# Design review: a minibinder against a Thermoprotei YbaK domain protein

The target was the YbaK/aminoacyl-tRNA synthetase-associated domain-containing protein from Thermoprotei.

Target sequence: MSTLACVDSPSDFIRRYGVDAKIVEFEESVETVEAAARAAGAPPSDIVKTLLLIVDGRPMAVLLPGDRKLDYRKLSELTKASKIRMASPDEIEELTGLMPGGLTPLSECIRGLKVIVDGSIASKERVWTGGGSMNALANVSVRDLLRALRPIVADVSQ

Starting minibinder sequence: MKKPYKIGEALFESLVKNFTDEETEKFLKDFFEEAKKSPELQRIYTYAHWKFNKYRGIPPLFDPPD

The predicted pose of the binder on its target:
Amino acid sequence: MSTLACVDSPSDFIRRYGVDAKIVEFEESVETVEAAARAAGAPPSDIVKTLLLIVDGRPMAVLLPGDRKLDYRKLSELTKASKIRMASPDEIEELTGLMPGGLTPLSECIRGLKVIVDGSIASKERVWTGGGSMNALANVSVRDLLRALRPIVADVSQ
Amino acid sequence: MKKPYKIGEALFESLVKNFTDEETEKFLKDFFEEAKKSPELQRIYTYAHWKFNKYRGIPPLFDPPD
């Protein structure tokens, strides 16, 4: 029960924090960067990947553009961490109620973690994130996303 | 029911063992329509589809572990 206390929907999150965002449902799965970019009519750099990591035993979320990968060295330097790994599917669901392919930053559970947003995202006006299901995306004001998530903004991509 | 990830993994393994990539893709597309009807089926579909995309080298919306 306690691991589910924070579970919400992107719609609930958007309403609660006053985020300028629109959830769009599609006829097909949008669970890959390529499929999301095609569906949104946007470049991969405007697609946001949401990663859930275990950093020295503690959960952390990292938001990256679709055309980049996490730079573990930069993240290690930023966090002073000795061990960094991706959360397992079981850990993702236990912490967030979300599936690995359905991660979205529009989540009270994600907001409750330490959140790092890559600098390349922070400089944009709007981005596309996961929309909370296998066939949904959300177009989101970056300004509002940063205000709602209260992240560390840093260069952690490669 | 067993955890959705174990079921989704077993589905993925069965599909790639018994079908071509094209046939597996068609199965998952058809399953997607049924999966919309149930949260439990959605979890199974999403995991199997994620595993199939990873198997084919297609990047997901998140970076998987190395």

Every structure here was computed, and every verdict on binding is a prediction drawn from a modelled interface, not a measurement.

## R43Q

With R43Q, in the binder's third helix, predicted affinity held steady. Arginine had formed a salt bridge with target E93 and lain against target M99; glutamine kept only the M99 contact. Binder K3 gained a salt bridge to target D90, and binder Y5 moved its hydrogen bond from E93 to D90, which may have offset the loss. The starting design remained the parent.

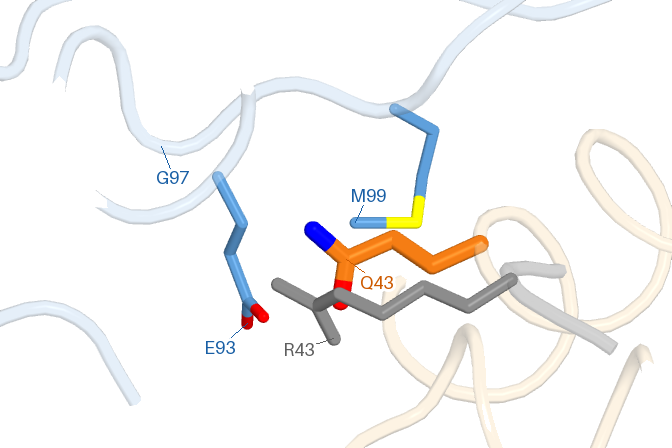
R43Q, with the old side chain in gray, the new one in orange, and target E93, G97 and M99 in blue. These views use one predicted model apiece and draw its polar contacts as dashes; a bond that most other predictions lack is treated as absent in the text.

## L61A

L61A, in the binder's C-terminal loop, left the modelled interface about as good as the parent's. Alanine gave up leucine's packing against target E31, T32 and V33 but preserved the backbone hydrogen bond to E31. That bond may have mattered more than the side chain, although new contacts elsewhere, including binder A35 against target M134, could have compensated. Leucine stayed.

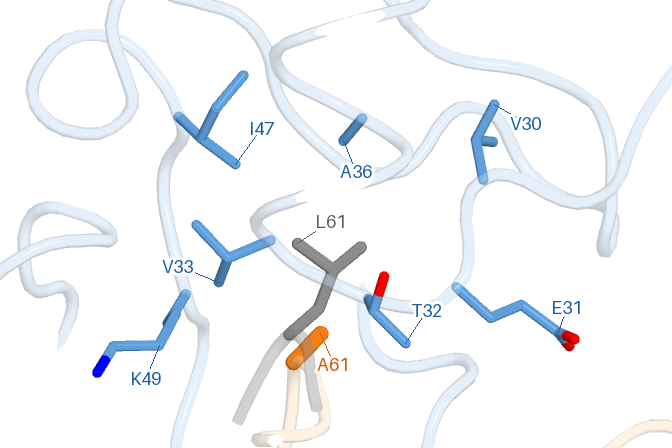
L61A beside target E31, T32, V33 and their neighbours.

## K3P

Predicted affinity rose with K3P, at the start of the binder's first helix. Lysine had only grazed target D90, and proline made no lasting contact of its own. The gains came next door: binder M1 settled against target P89, while binder K2 met D90 through packing and a backbone hydrogen bond. Proline's restricted backbone may have helped position these residues. This candidate became the parent.

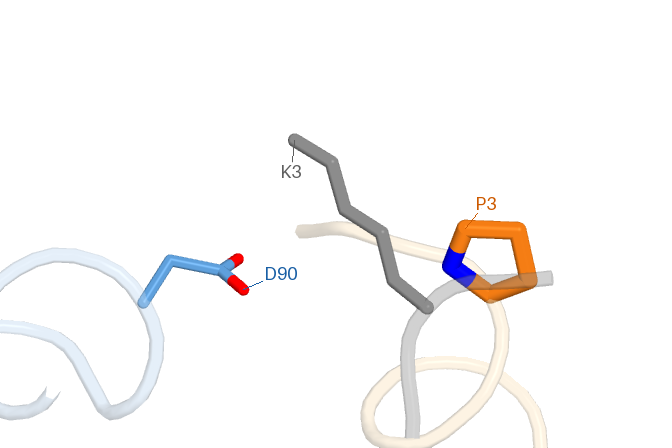
K3P shown with target D90.

## P65A

The modelled interface improved with P65A, near the binder's C-terminus. Proline had rested against target K69, whereas alanine lay against target M86 and S88 and formed a main-chain hydrogen bond with target A87. Replacing proline frees the backbone and restores its amide hydrogen, either of which could have helped the tail pair with this stretch. The edit was carried forward.

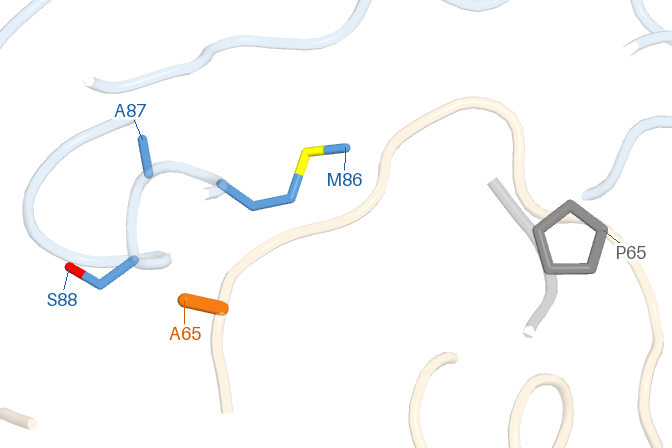
P65A near target M86, A87 and S88, with the old binder overlaid on the new pose.

## F32Q

F32Q, in the binder's second helix, made the candidate far less likely to bind, by the model. The ring had covered target E28, S29 and M134, but glutamine found no stable partner. Binder K36 also lost M134, binder T46 its hydrogen bond to target E31, and binder M1 its contact with target P89. The polar amide was probably a poor substitute for a nonpolar surface beside M134, and the edit was dropped.

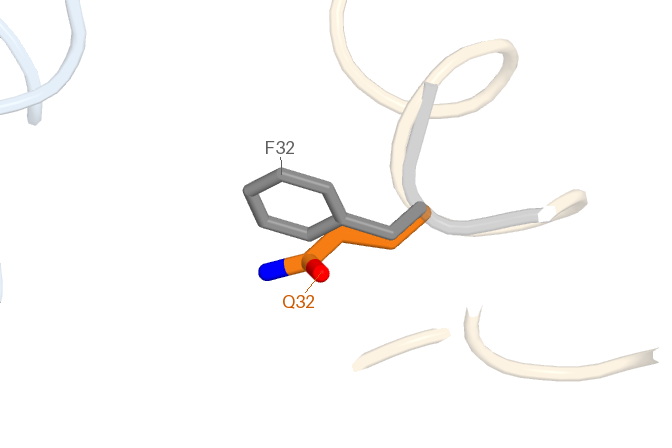
F32Q, with the old binder overlaid on the new pose and no target residue near enough to draw.

## D63Y

Predicted affinity was essentially unchanged by D63Y, in the binder's tail. Aspartate already touched target M86, and tyrosine reached target I92 as well. An aromatic ring suits such nonpolar neighbours, so the contacts did not explain the lack of benefit. The parent kept D63.

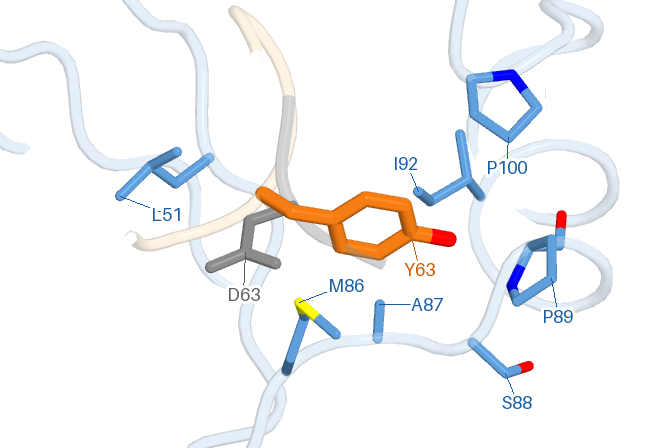
D63Y with target residues including L51, M86 and I92.

## F32M

The F32M candidate was about as likely to bind as the parent, by the model. Methionine retained the contacts with target E28, S29 and M134. Elsewhere, binder K29 gained a salt bridge to E28, while binder K36 and L61 lost some packing. Set beside F32Q, this suggested that the position needed hydrophobic bulk more than an aromatic ring. Phenylalanine was retained.

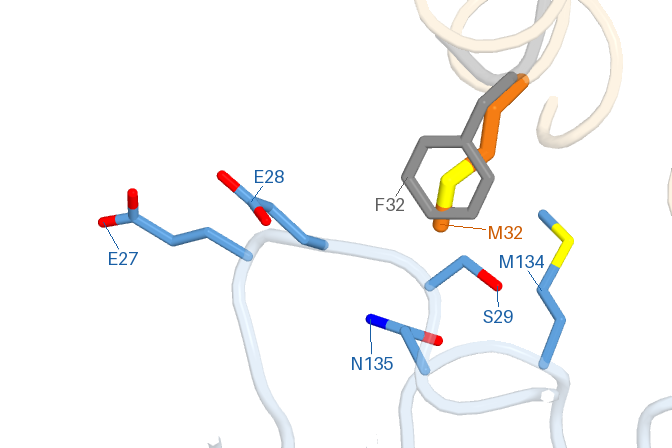
F32M alongside target E27, E28, S29, M134 and N135.

## R43L

Predicted affinity fell sharply with R43L. Leucine still met target M99 but lost both the packing and the salt bridge with target E93. Binder M1, K2 and D63 also lost packing against target P89, D90 and M86, respectively, though binder Y45 gained target S29.

The missing bridge alone could not explain this, since glutamine had been tolerated in an earlier parent. A nonpolar group near acidic E93, together with the losses at both ends of the binder, was a more plausible cause. Arginine stayed.

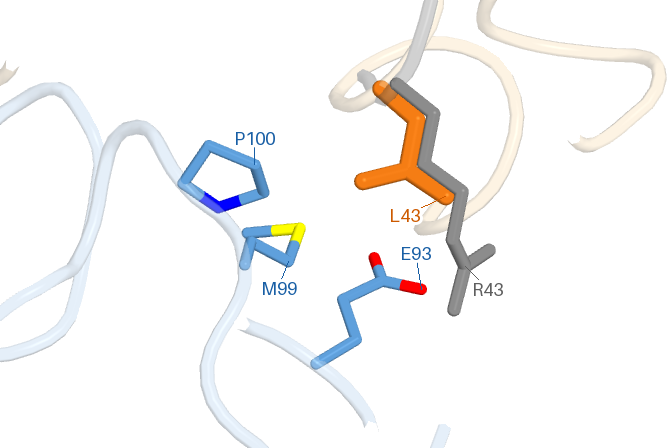
R43L with target E93, M99 and P100.

## K2Y

K2Y, at the binder's N-terminus, made no real difference to predicted affinity. Tyrosine preserved the backbone hydrogen bond to target D90, but packing against D90 was lost both here and at binder Y5. The useful part of position 2 therefore seemed to be its main chain. The edit was not adopted.

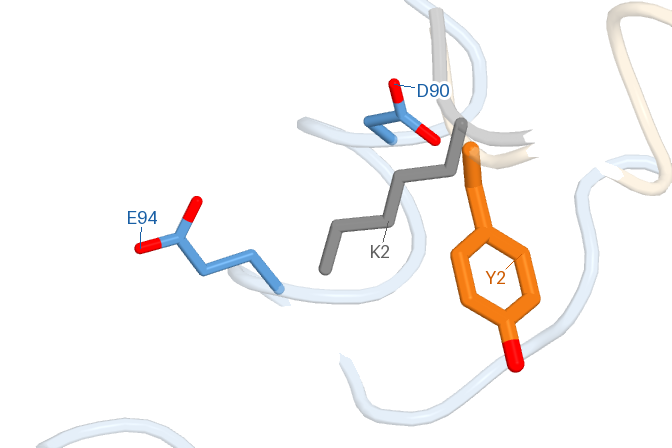
K2Y near target D90 and E94.

## P64M

With P64M, in the binder's tail, predicted affinity increased greatly. Proline had touched only target P89; methionine kept that contact and extended to target I92 and P100. Binder I58 also picked up target E34. The longer, flexible side chain probably filled a nonpolar patch that proline's compact ring could not span. This candidate became the parent.

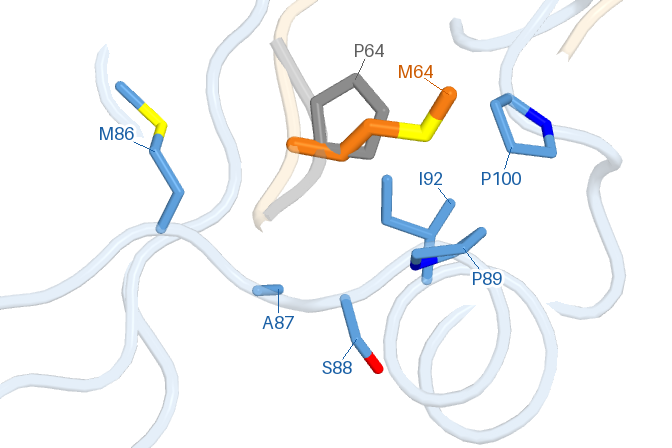
P64M among target residues including P89, I92 and P100.

## P60S

P60S, earlier in the same binder loop, made the candidate more likely to bind, by the model. Proline and serine alike only skimmed target E31, T32, V33 and K49. The contacts changed at neighbouring binder L61, which traded packing against E31 for target I47. A more flexible backbone may have let that leucine reach a better hydrophobic partner. The edit was kept.

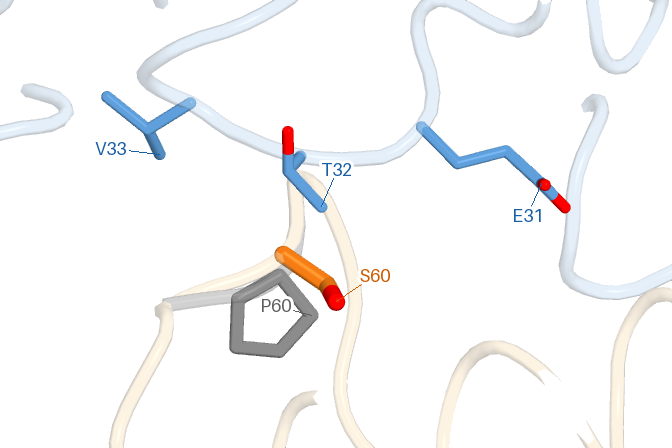
P60S beside target E31, T32 and V33.

## M64V

The modelled interface was no better or worse overall with M64V. Valine held target P89 and P100 but fell short of target I92. Binder K2 gained a salt bridge with target E94, and binder T46 exchanged its P100 contact for a hydrogen bond to the backbone of target G101. Reaching I92 thus appeared dispensable, unless these gains masked a cost. Methionine remained in the parent.

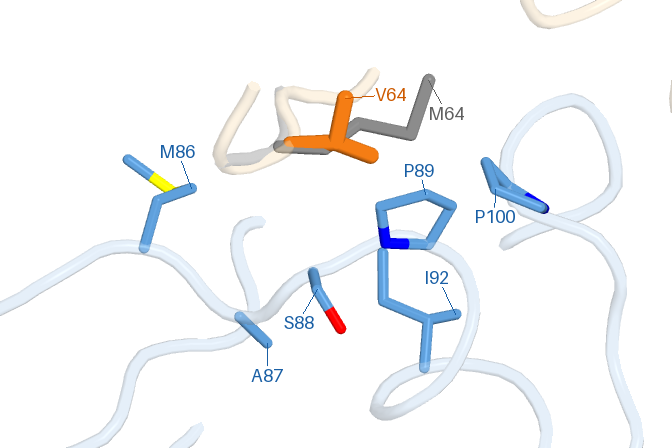
M64V with target P89, I92, P100 and nearby residues.

## T46S

Predicted affinity stayed level after T46S, in the binder's third helix. Serine maintained the hydrogen bond to target E31 but lost threonine's contact with target P100. The shared hydroxyl seemed to do the useful work, with little owed to the methyl group. The parent was unchanged.

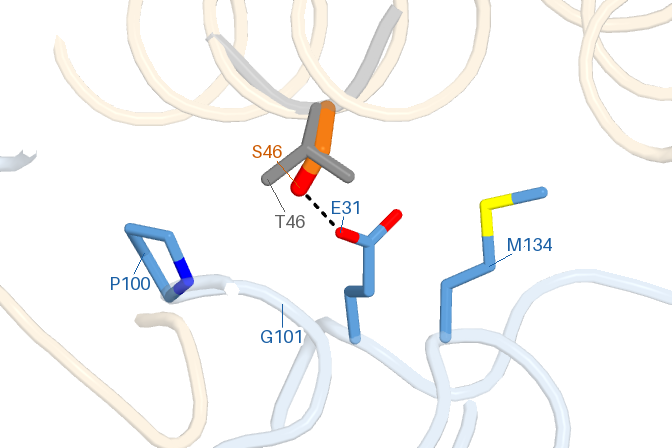
T46S amid target E31, P100, G101 and M134.

## A65T

A65T had no appreciable effect on predicted affinity. Like alanine, threonine lay against target M86 and S88 and bonded through its backbone to target A87. This fitted the idea that the earlier gain here had come from replacing proline, with no special need for alanine. The edit was set aside.

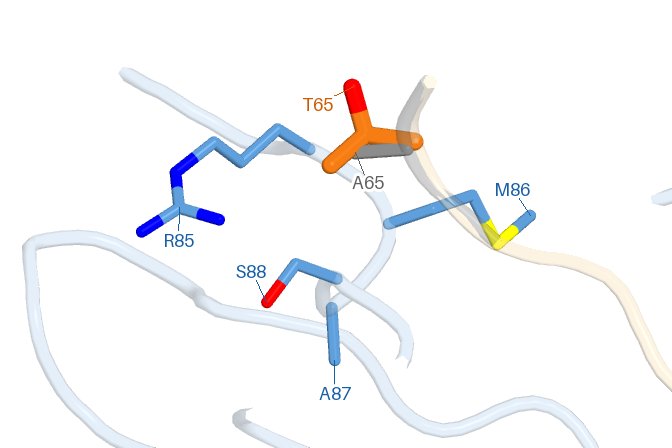
A65T along target R85, M86, A87 and S88.

## R43T

The modelled interface deteriorated with R43T. The short threonine scarcely reached target E93 or M99, and the salt bridge disappeared. Binder M1 and K2 lost their hold on target P89 and D90, and new contacts from binder Y5, F32 and Y45 evidently did not compensate. Both unfavourable edits at position 43 thus disturbed N-terminal contacts that the parent of R43Q had never had, which may explain the differing results. Arginine was retained.

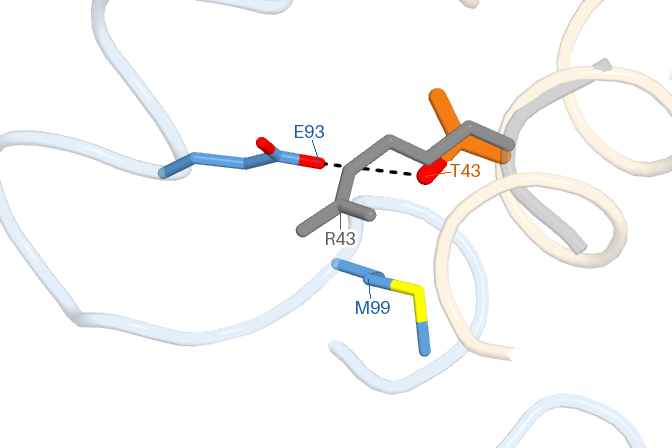
R43T shown with target E93 and M99.

## E33Q

By the model, E33Q in the binder's second helix left the likelihood of binding much the same. Glutamate had only brushed target E27, whereas glutamine hydrogen-bonded to its backbone. Such a bond may gain little when it merely replaces one to water. The edit was not carried forward.

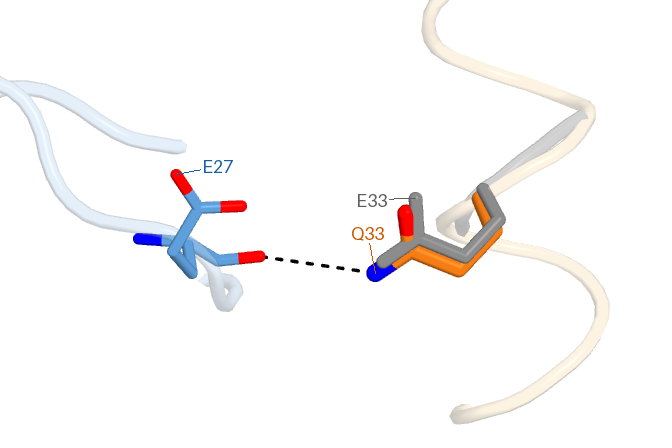
E33Q next to target E27.

## Q42Y

Predicted affinity decreased with Q42Y, in the binder's third helix. Tyrosine kept glutamine's contacts with target M99 and M134, added target G101, and hydrogen-bonded to the backbones of target G102 and M134. The only loss was binder I58 against target E34, so the contacts did not readily explain the decline. The bulky ring may have strained the fit. Glutamine stayed.

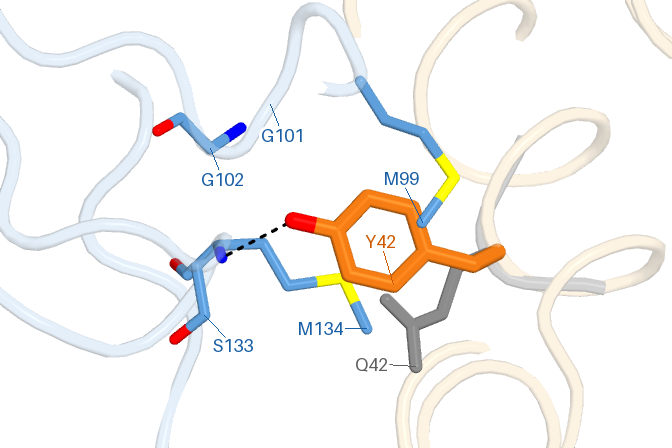
Q42Y among target M99, G101, G102, S133 and M134.

## The final design and what the predictions favor

The best design combined K3P, P65A, P64M and P60S. Its predicted affinity was far above that of the starting design, and its interface was modelled with confidence.

Final sequence: MKPPYKIGEALFESLVKNFTDEETEKFLKDFFEEAKKSPELQRIYTYAHWKFNKYRGIPSLFDMAD

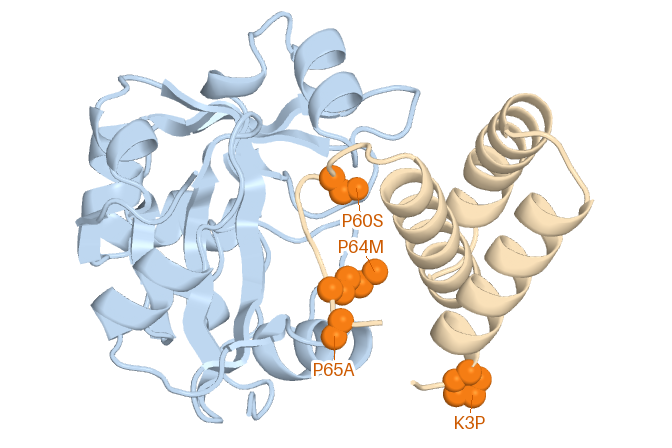
The final complex, with the target in pale blue, the binder in pale orange and the side chains changed from the start as orange spheres.

The predictions favor a binder tail free of proline at positions 60, 64 and 65. Methionine or valine at 64 suited the nonpolar patch around target P89 and P100, and alanine or threonine at 65 allowed backbone pairing with target A87. Serine at 60 appeared to help indirectly, through binder L61. At the other end, proline was favored at binder position 3, apparently by positioning the N-terminus against target P89 and D90.

On the binder's helices, the predictions favor a large hydrophobic residue at 32 against target M134, arginine at 43 spanning target E93 and M99, and glutamine over tyrosine at 42. Either threonine or serine at 46 supplied the hydrogen bond to target E31. They argue against glutamine at 32, against leucine or threonine at 43, and against adding contacts for their own sake: those gained at binder positions 33, 42 and 63 brought no increase in predicted affinity.